# Mutations at the interface of a minibinder with RimP

The target was ribosome maturation factor RimP from a Marinimicrobia bacterium, possibly a single domain of it. Its site comprised an exposed strand, an adjacent helix and their flanking loops.

Target sequence: MDTIKNIIENFVPEDITIIEYNDFSNSGRFKIVIDGENNVDLNTTSSIAKNIKKSKLVNEMFPDGVQLEITSPGIDSKLIFPFQYKKNINRMLKIATYKSEKSFNAKLVSATDTSIKIKFDNGNSTKLDYKEIDSANVIIKI

Starting binder, 74 residues: SDLEEELEKILKKKGMKLEIESESGDDDDDDDPRGTIEIYSSKKDDGKPYLLEYDFKKKNVDKVLKSFIKRFKQ

The predicted pose of the binder on its target:
């Protein structure tokens, strides 16, 4: 069914993915985190916001106005989609798997649509399927 | 205004810019003129663009500015 989220999704380019969406209980405030294969810049966020604000349907639903927050993930944000891993090859990651409560650090060597290859400090490498990964974050060094 | 200057000062410390535009009351179809606040990252860092865009009724501008001052002061 057409929700306000569906309307907003129509204004997001096909090469951009909504990573996080919060409508704050229909308060007229929306926080939208977007990411894509190419880095999202301010011009892209501005274009999306302008298109949403021009929508007659959005203006009718929120006649007192809306608050739009549009941003991209921080460098240390959780990696979710394969394209996000692919953008961060050669970065150190902090990884937690569903099979272990302890996280570990490893270098991201490669990423496919289904899995990543990581390398530990001792030089050993292993493959992880995305389904095994609970969380992975880029580590900001020093 | 004093509130606008205060908000700009706070945002500048966070690497952000403030733009405020107001609709003219001269439009023949508008009996409640509106304004727009944009708060956005001033950094040329591609890693985290930030945009906040908020439409408001012009009569509420002081209330809106006070709200953003409180929100961004910390």
């Amino acid at each position: 069914m057409d929700t306000i989220k569906n309307i907003i999704e129509n204004f997001v380019p096909e090469d951009i993915t909504i990573i996080e969406y919060n409508d704050f209980s229909n308060s007229g405030r929306f926080k939208i985190v977007i990411d894509g294969e190419n880095n999202v810049d301010l011009n892209t966020t501005s274009s999306i916001a302008k298109n949403i604000k021009k929508s007659k349907l959005v203006n009718e639903m929120f006649p007192d106005g809306v608050q739009l927050e549009i941003t991209s993930p921080g460098i240390d944000s959780k990696l979710i989609f394969p394209f996000q891993y692919k953008k961060n090859i050669n970065r150190m990651l902090k990884i937690a798997t569903y099979k272990s409560e302890k996280s570990f650090n490893a270098k991201l060597v490669s990423a496919t649509d289904t899995s990543i290859k990581i390398k530990f400090d001792n030089g050993n490498s292993t493959k992880l399927d995305y389904k095994e990964i609970d969380s992975a974050n880029v580590i900001i060094k020093i | 205004s004093d509130l606008e200057e205060e908000l700009e000062k706070i945002l500048k410390k966070k690497g952000m810019k403030l733009e405020i535009e107001s609709e003219s009351g001269d439009d023949d179809d508008d009996d409640d003129p509106r304004g727009t606040i944009e708060i956005y990252s001033s950094k040329k860092d591609d890693g985290k663009p930030y945009l906040l865009e908020y439409d408001f009724k012009k009569k509420n501008v002081d209330k809106v500015l006070k709200s953003f001052i409180k929100r961004f002061k910390q």

All structures and changes in binding described here were computed, and none was measured. In each round a script mutated the best design so far, the incumbent, and the variant was compared with it. Mutations always refer to binder residues.

At the start, the binder's third strand paired with target strand V66–T71 through backbone hydrogen bonds. Binder L51 and E53 faced the target helix spanning L42–K53, while binder L52 and Y54 lay against target Q67. The preceding binder loop met the target around V40 and S72.

## The paired strands

Round 1 introduced L52H/R71Q, which was predicted to be a strongly affinity-reducing change. Binder L52 had rested on target Q67 and E69, and binder R71 had formed a hydrogen bond with the first and a salt bridge with the second. No reliable pose emerged. Exposing these polar contacts while removing the charge may have been costly, but the mutations were not separated.

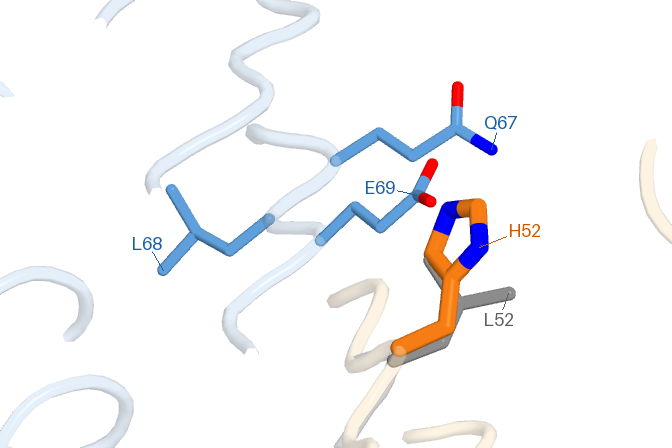
L52H beside target Q67, L68 and E69, with the old side chain in gray, the new one in orange and target residues in blue. Here and below, any dashes link polar atoms that lie close in one sampled model; the text counts only contacts that most of the models share.

When E53A/Y54Q was applied in round 2, binding was expected to strengthen, and the variant became the incumbent. Binder A53 gave up a salt bridge with target K53 but kept the backbone bond to target L68. Binder Q54 still lay against target Q67 and added a hydrogen bond. Paired amides plausibly suited this spot, and the lost salt bridge was evidently dispensable in this combination.

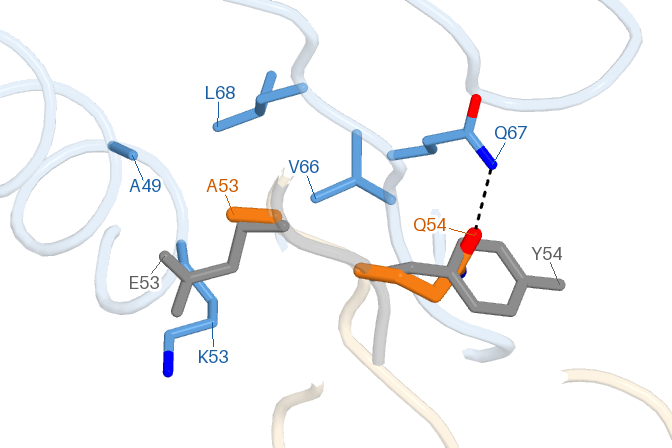
E53A/Y54Q with target A49, K53 and V66–L68.

What L52H/Q54N produced in round 3 was much weaker predicted binding. Both original side chains had touched target Q67, and the variant could not be placed with confidence. The recurrence of L52H cast suspicion on histidine, although the shorter asparagine might also have fallen short of its partner.

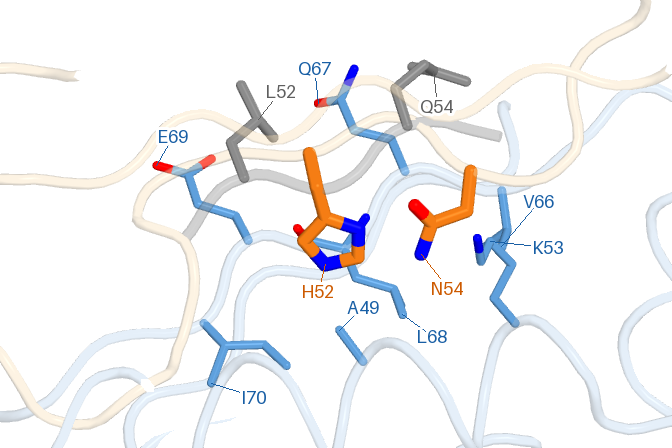
L52H/Q54N laid onto the earlier design's pose, near target K53 and V66–I70.

In round 4, L52R/F56T was modelled as sharply affinity-reducing, again without a dependable pose. Binder F56 had made no steady target contact, though it may have supported the fold. Arginine might have paired with target E69, yet three losses involving binder L52 suggested that its nonpolar bulk mattered more.

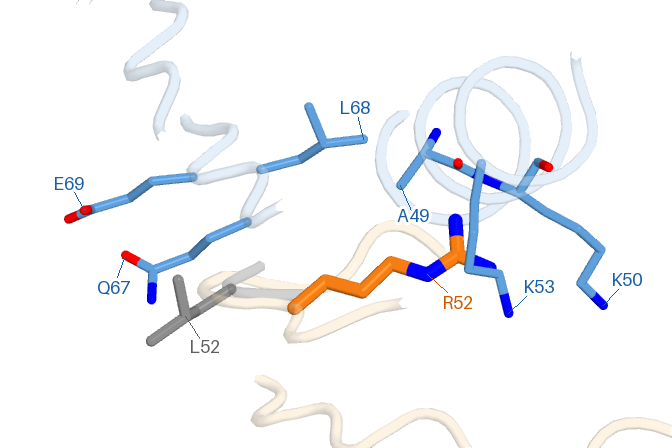
L52R laid onto the earlier design's pose, near target K53 and Q67–E69.

## The binder loop and the target helix

With K48R/P49N in round 5, the predicted interaction strengthened, and both mutations were carried forward. Binder K48 had only grazed the target, whereas arginine lay on target G74 and formed a salt bridge with target D76. Unlike proline, binder N49 could donate hydrogen bonds, and it bonded with target S72 and the backbone of target V40. Binder D46 also gained a backbone bond to target I75, so the benefit may have been spread across the loop.

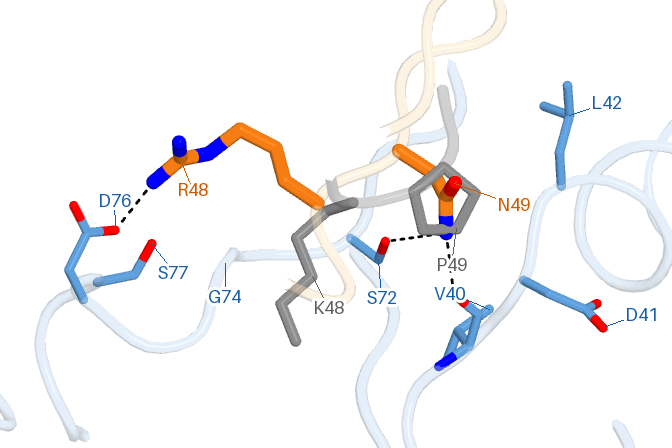
K48R/P49N with target V40–L42, S72, G74 and D76.

Round 6 tested L51F/A53L, which produced tighter computed binding and became the incumbent. Binder L51 had touched only T45 on the target helix, but phenylalanine covered L42, T45, S46 and A49. Binder L53 added contact with target A49, K50 and K53, whose lysines offer long nonpolar stems. Both backbone bonds survived, and binder E38 gained a salt bridge with target K50. The larger hydrophobic side chains probably filled the space between strand and helix more completely.

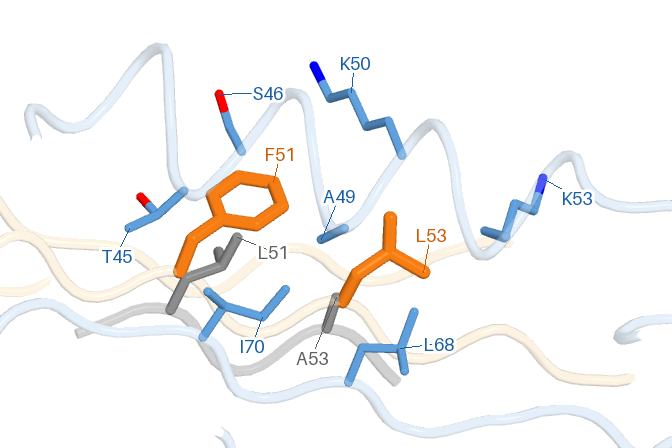
L51F/A53L with target T45, S46, A49, K50, K53, L68 and I70.

The S24D/N49V variant of round 7 was predicted to be affinity-neutral and was not retained. Binder position 24 made no steady contact in either form. Valine lost the hydrogen bond to target V40 but touched target T45 and preserved the backbone bonds to target S72, suggesting that the amide was replaceable.

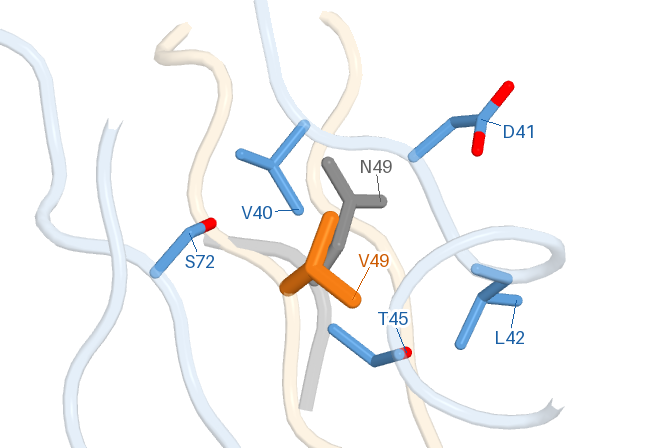
N49V with target V40–L42, T45 and S72.

When N49V/N60D was applied in round 8, binding was expected to weaken greatly, and no trustworthy pose was found. Since valine had just been tolerated, N60D was the likelier cause. Binder N60 had no steady target contact, so the contacts did not explain the loss.

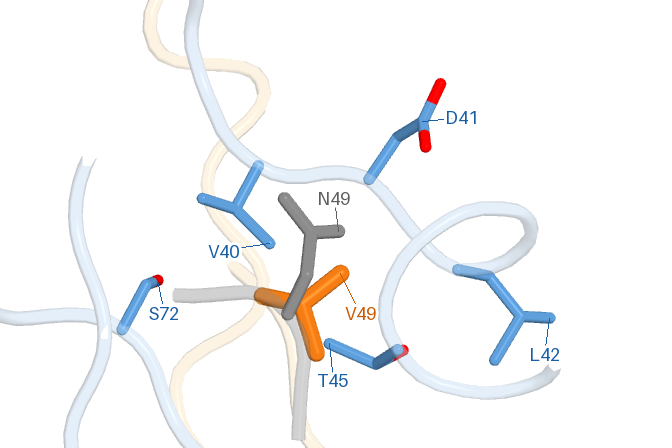
N49V with target V40–L42, T45 and S72.

What R48K/L53Q yielded in round 9 was weaker modelled binding. Binder K48 still lay on target G74 and also touched P73. Binder Q53 reached the same helix residues as leucine, while binder F51 lost contact with target T45. A polar amide may have been a poorer partner for target A49 and the lysine stems, even with similar reach.

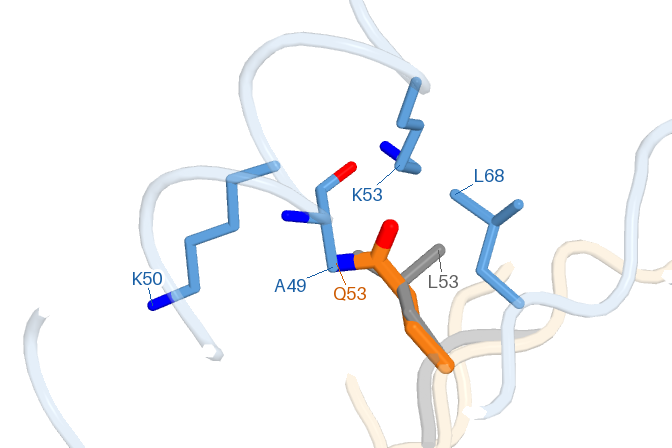
L53Q with target A49, K50, K53 and L68.

In round 10, Y40F/S42D/N49V was computed to be an affinity-neutral change, leaving the incumbent in place. Binder positions 40 and 42 both stayed against target L42, and valine again traded away the bond to target V40 while holding target S72. The tyrosine hydroxyl appeared unnecessary.

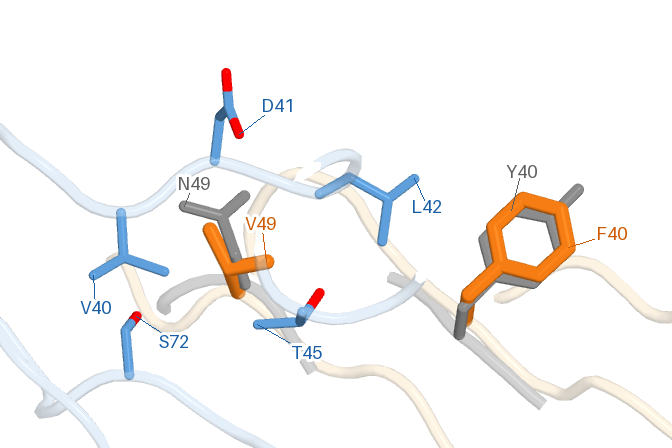
N49V/Y40F with target V40–L42, T45 and S72.

With E38T/L53E in round 11, the interaction was predicted to weaken. Binder T38 lost the salt bridge to target K50. Binder E53 formed one with target K53 but surrendered leucine's packing along the helix, and binder D55 lost its backbone bond to target V66. Charge pairing appeared a poor substitute for hydrophobic contact, although E38T could have shared the cost.

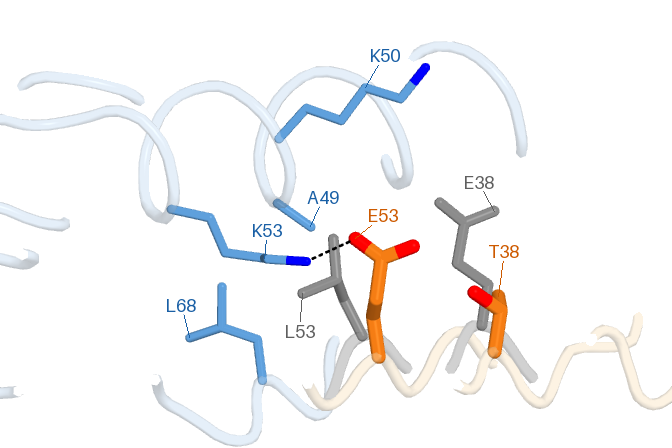
L53E/E38T with target A49, K50, K53 and L68.

Round 12 tested D45R/F51G, which produced weaker predicted binding. Neither residue at binder position 45 touched the target steadily. Glycine kept the backbone bond to target I70 but lost all of phenylalanine's contact with the helix. That emptied space, perhaps with a more flexible strand, was the probable cause.

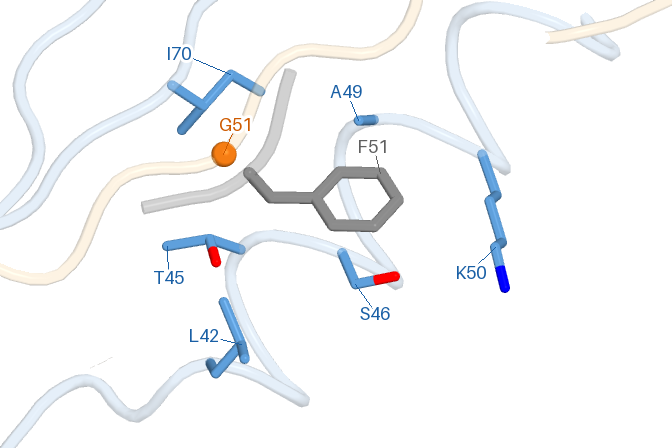
F51G with target L42, T45, S46, A49, K50 and I70.

The N49G/Y50D variant of round 13 was modelled as affinity-neutral and was set aside. Binder G49 exchanged its bonds to target S72 for backbone bonds to target V40 and T45. Binder D50 lost tyrosine's hydrogen bond and packing with target E69 but bonded to the backbone of target S72. The loop seemed able to rearrange and compensate.

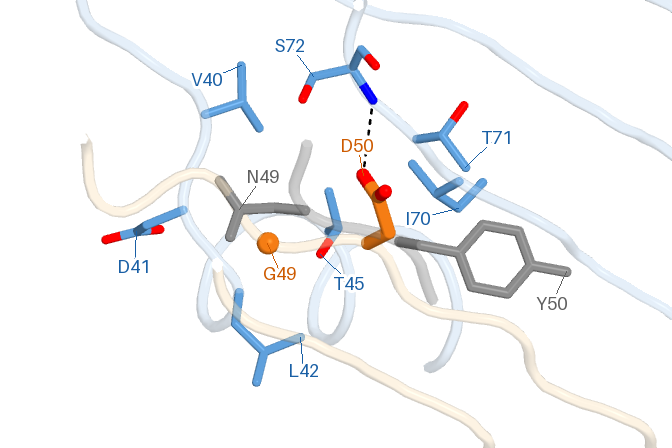
N49G/Y50D with target V40–L42, T45 and I70–S72.

When E5D/K44L/N49V was applied in round 14, binding was expected to strengthen, and this variant became the incumbent. Binder V49 lost the bond to target V40 but lay against target D41, L42 and S72, and binder R48 gained contact with target P73. Binder positions 5 and 44 made no steady contact before or after. Because valine had brought no gain in other combinations, an indirect effect of its partners was possible, but the contacts did not settle this.

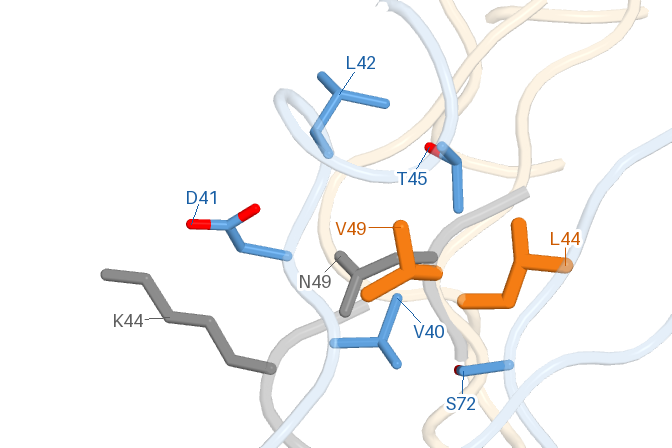
N49V/K44L with target V40–L42, T45 and S72.

## The strand and its flanking contacts

What R48Y/L53Y/Q54N produced in round 15 was far weaker computed binding. Binder Y48 only skimmed the target S72–G74 loop on which arginine had rested, and binder D46 lost its backbone bond to target I75. Binder N54 lost the hydrogen bonds to target Q67 and the V66 backbone, plausibly because it was shorter. Binder Y53 still lay along the helix. The loosened loop and missing bonds offered an explanation, but no single mutation could be blamed.

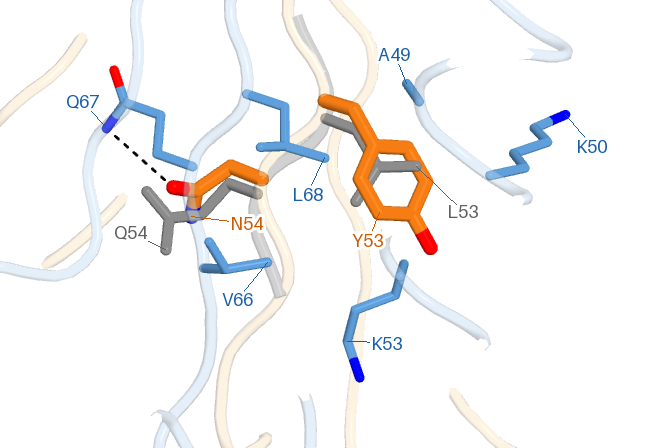
L53Y/Q54N with target A49, K50, K53 and V66–L68.

In round 16, R34D/S42A/K57Y was predicted to be strongly affinity-reducing. Binder R34 had donated hydrogen bonds to the backbone of target P63 and D64, and binder K57 had formed a salt bridge with that aspartate. Neither replacement held a steady contact, and binder A42 scarcely reached target L42. Removing two positive charges and adding a negative one near an acidic loop probably released this end of the interface.

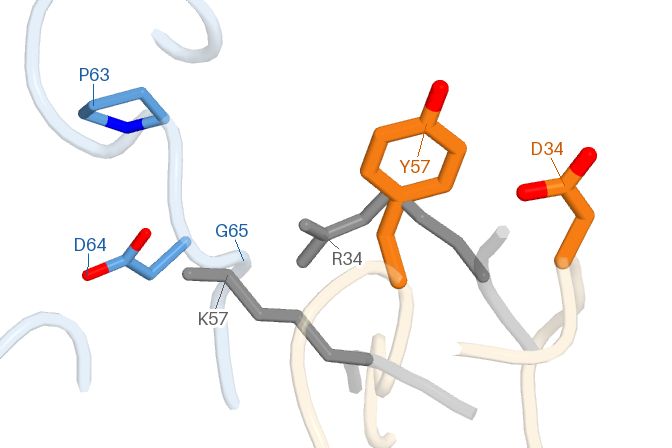
K57Y/R34D with target P63–G65.

With E38Y/F51M in round 17, binding was expected to persist essentially unchanged, and the incumbent stood. Binder Y38 replaced the salt bridge to target K50 with packing against it. Methionine touched target T45 and S46 but not L42 or A49, while binder E23 gained a salt bridge with target K53. A flexible hydrophobic side chain thus appeared adequate at binder position 51 in this setting.

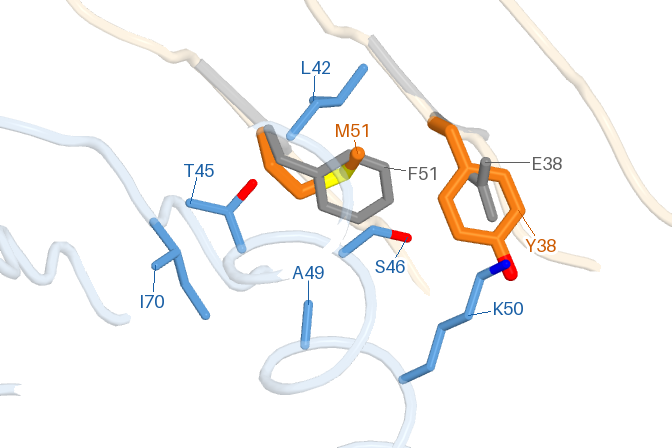
F51M/E38Y with target L42, T45, S46, A49, K50 and I70.

Round 18 tested S42D/R48K, which left predicted binding about the same and was not adopted. Binder D42 stayed against target L42, and binder K48 kept contact with target P73 and G74, though not S72. This tolerance of lysine pointed to L53Q as the likelier source of the loss in round 9.

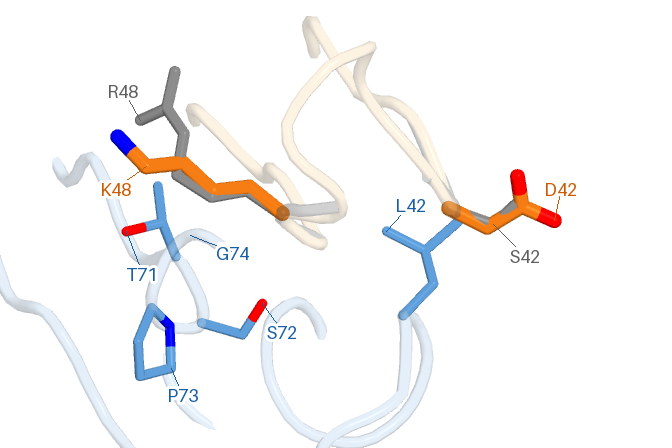
R48K/S42D with target L42 and T71–G74.

The R34E/F51E variant of round 19 was computed to be severely affinity-reducing and had no credible pose. It put one carboxylate where binder R34 had bonded to the target P63–D64 backbone, and another where binder F51 had covered the helix. Repulsion from target D64 and burial of a charge near target L42 were both plausible causes.

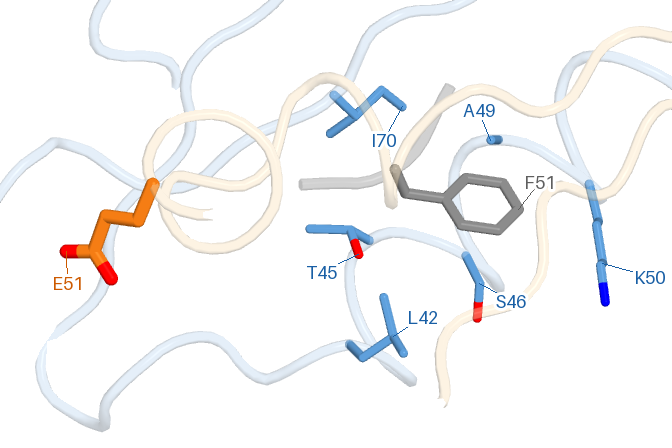
F51E laid onto the earlier design's pose, near target L42, T45, S46, A49, K50 and I70.

## The assembled interface

The best design overall came from round 14 and differed from the start by E5D/K44L/K48R/P49V/L51F/E53L/Y54Q. It was predicted to bind far better than the starting design, with a confidently modelled interface.

Final sequence: SDLEDELEKILKKKGMKLEIESESGDDDDDDDPRGTIEIYSSKLDDGRVYFLLQDFKKKNVDKVLKSFIKRFKQ

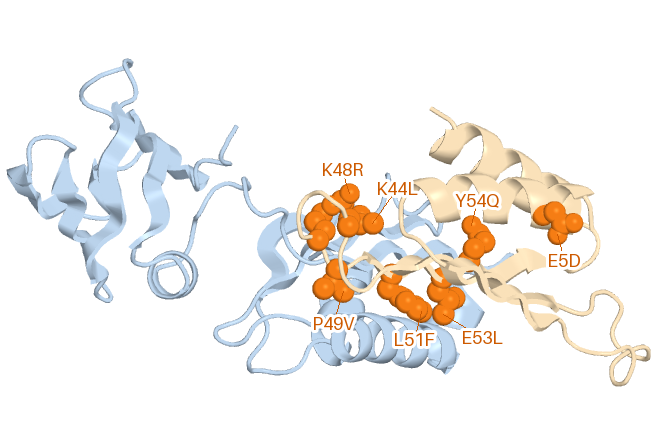
The whole final complex, with the target in pale blue, the binder in pale orange and side chains that differ from the start as orange spheres.

## What the predictions favored at this site

The predictions favored a binder strand paired with target V66, L68 and I70, with hydrophobic side chains facing the target helix. Phenylalanine or methionine suited binder position 51, and leucine suited 53. Variants with glycine or glutamate at 51, or glutamine, glutamate or tyrosine at 53, fared worse. Beside target Q67 and E69, the favored binder residues were L52 and Q54, supported by R71. Every variant that replaced L52 or shortened Q54 to asparagine lost heavily, although each carried other mutations.

At the flanks, the models favored binder R34 and K57 near target D64, and arginine or lysine at binder position 48 against target P73 and G74. Binder position 49 accepted valine, asparagine or, alongside Y50D, glycine, each keeping backbone bonds to the target. Acidic residues at binder position 34 and tyrosine at 48 appeared best avoided, and N60D warranted caution despite having no steady target contact to lose.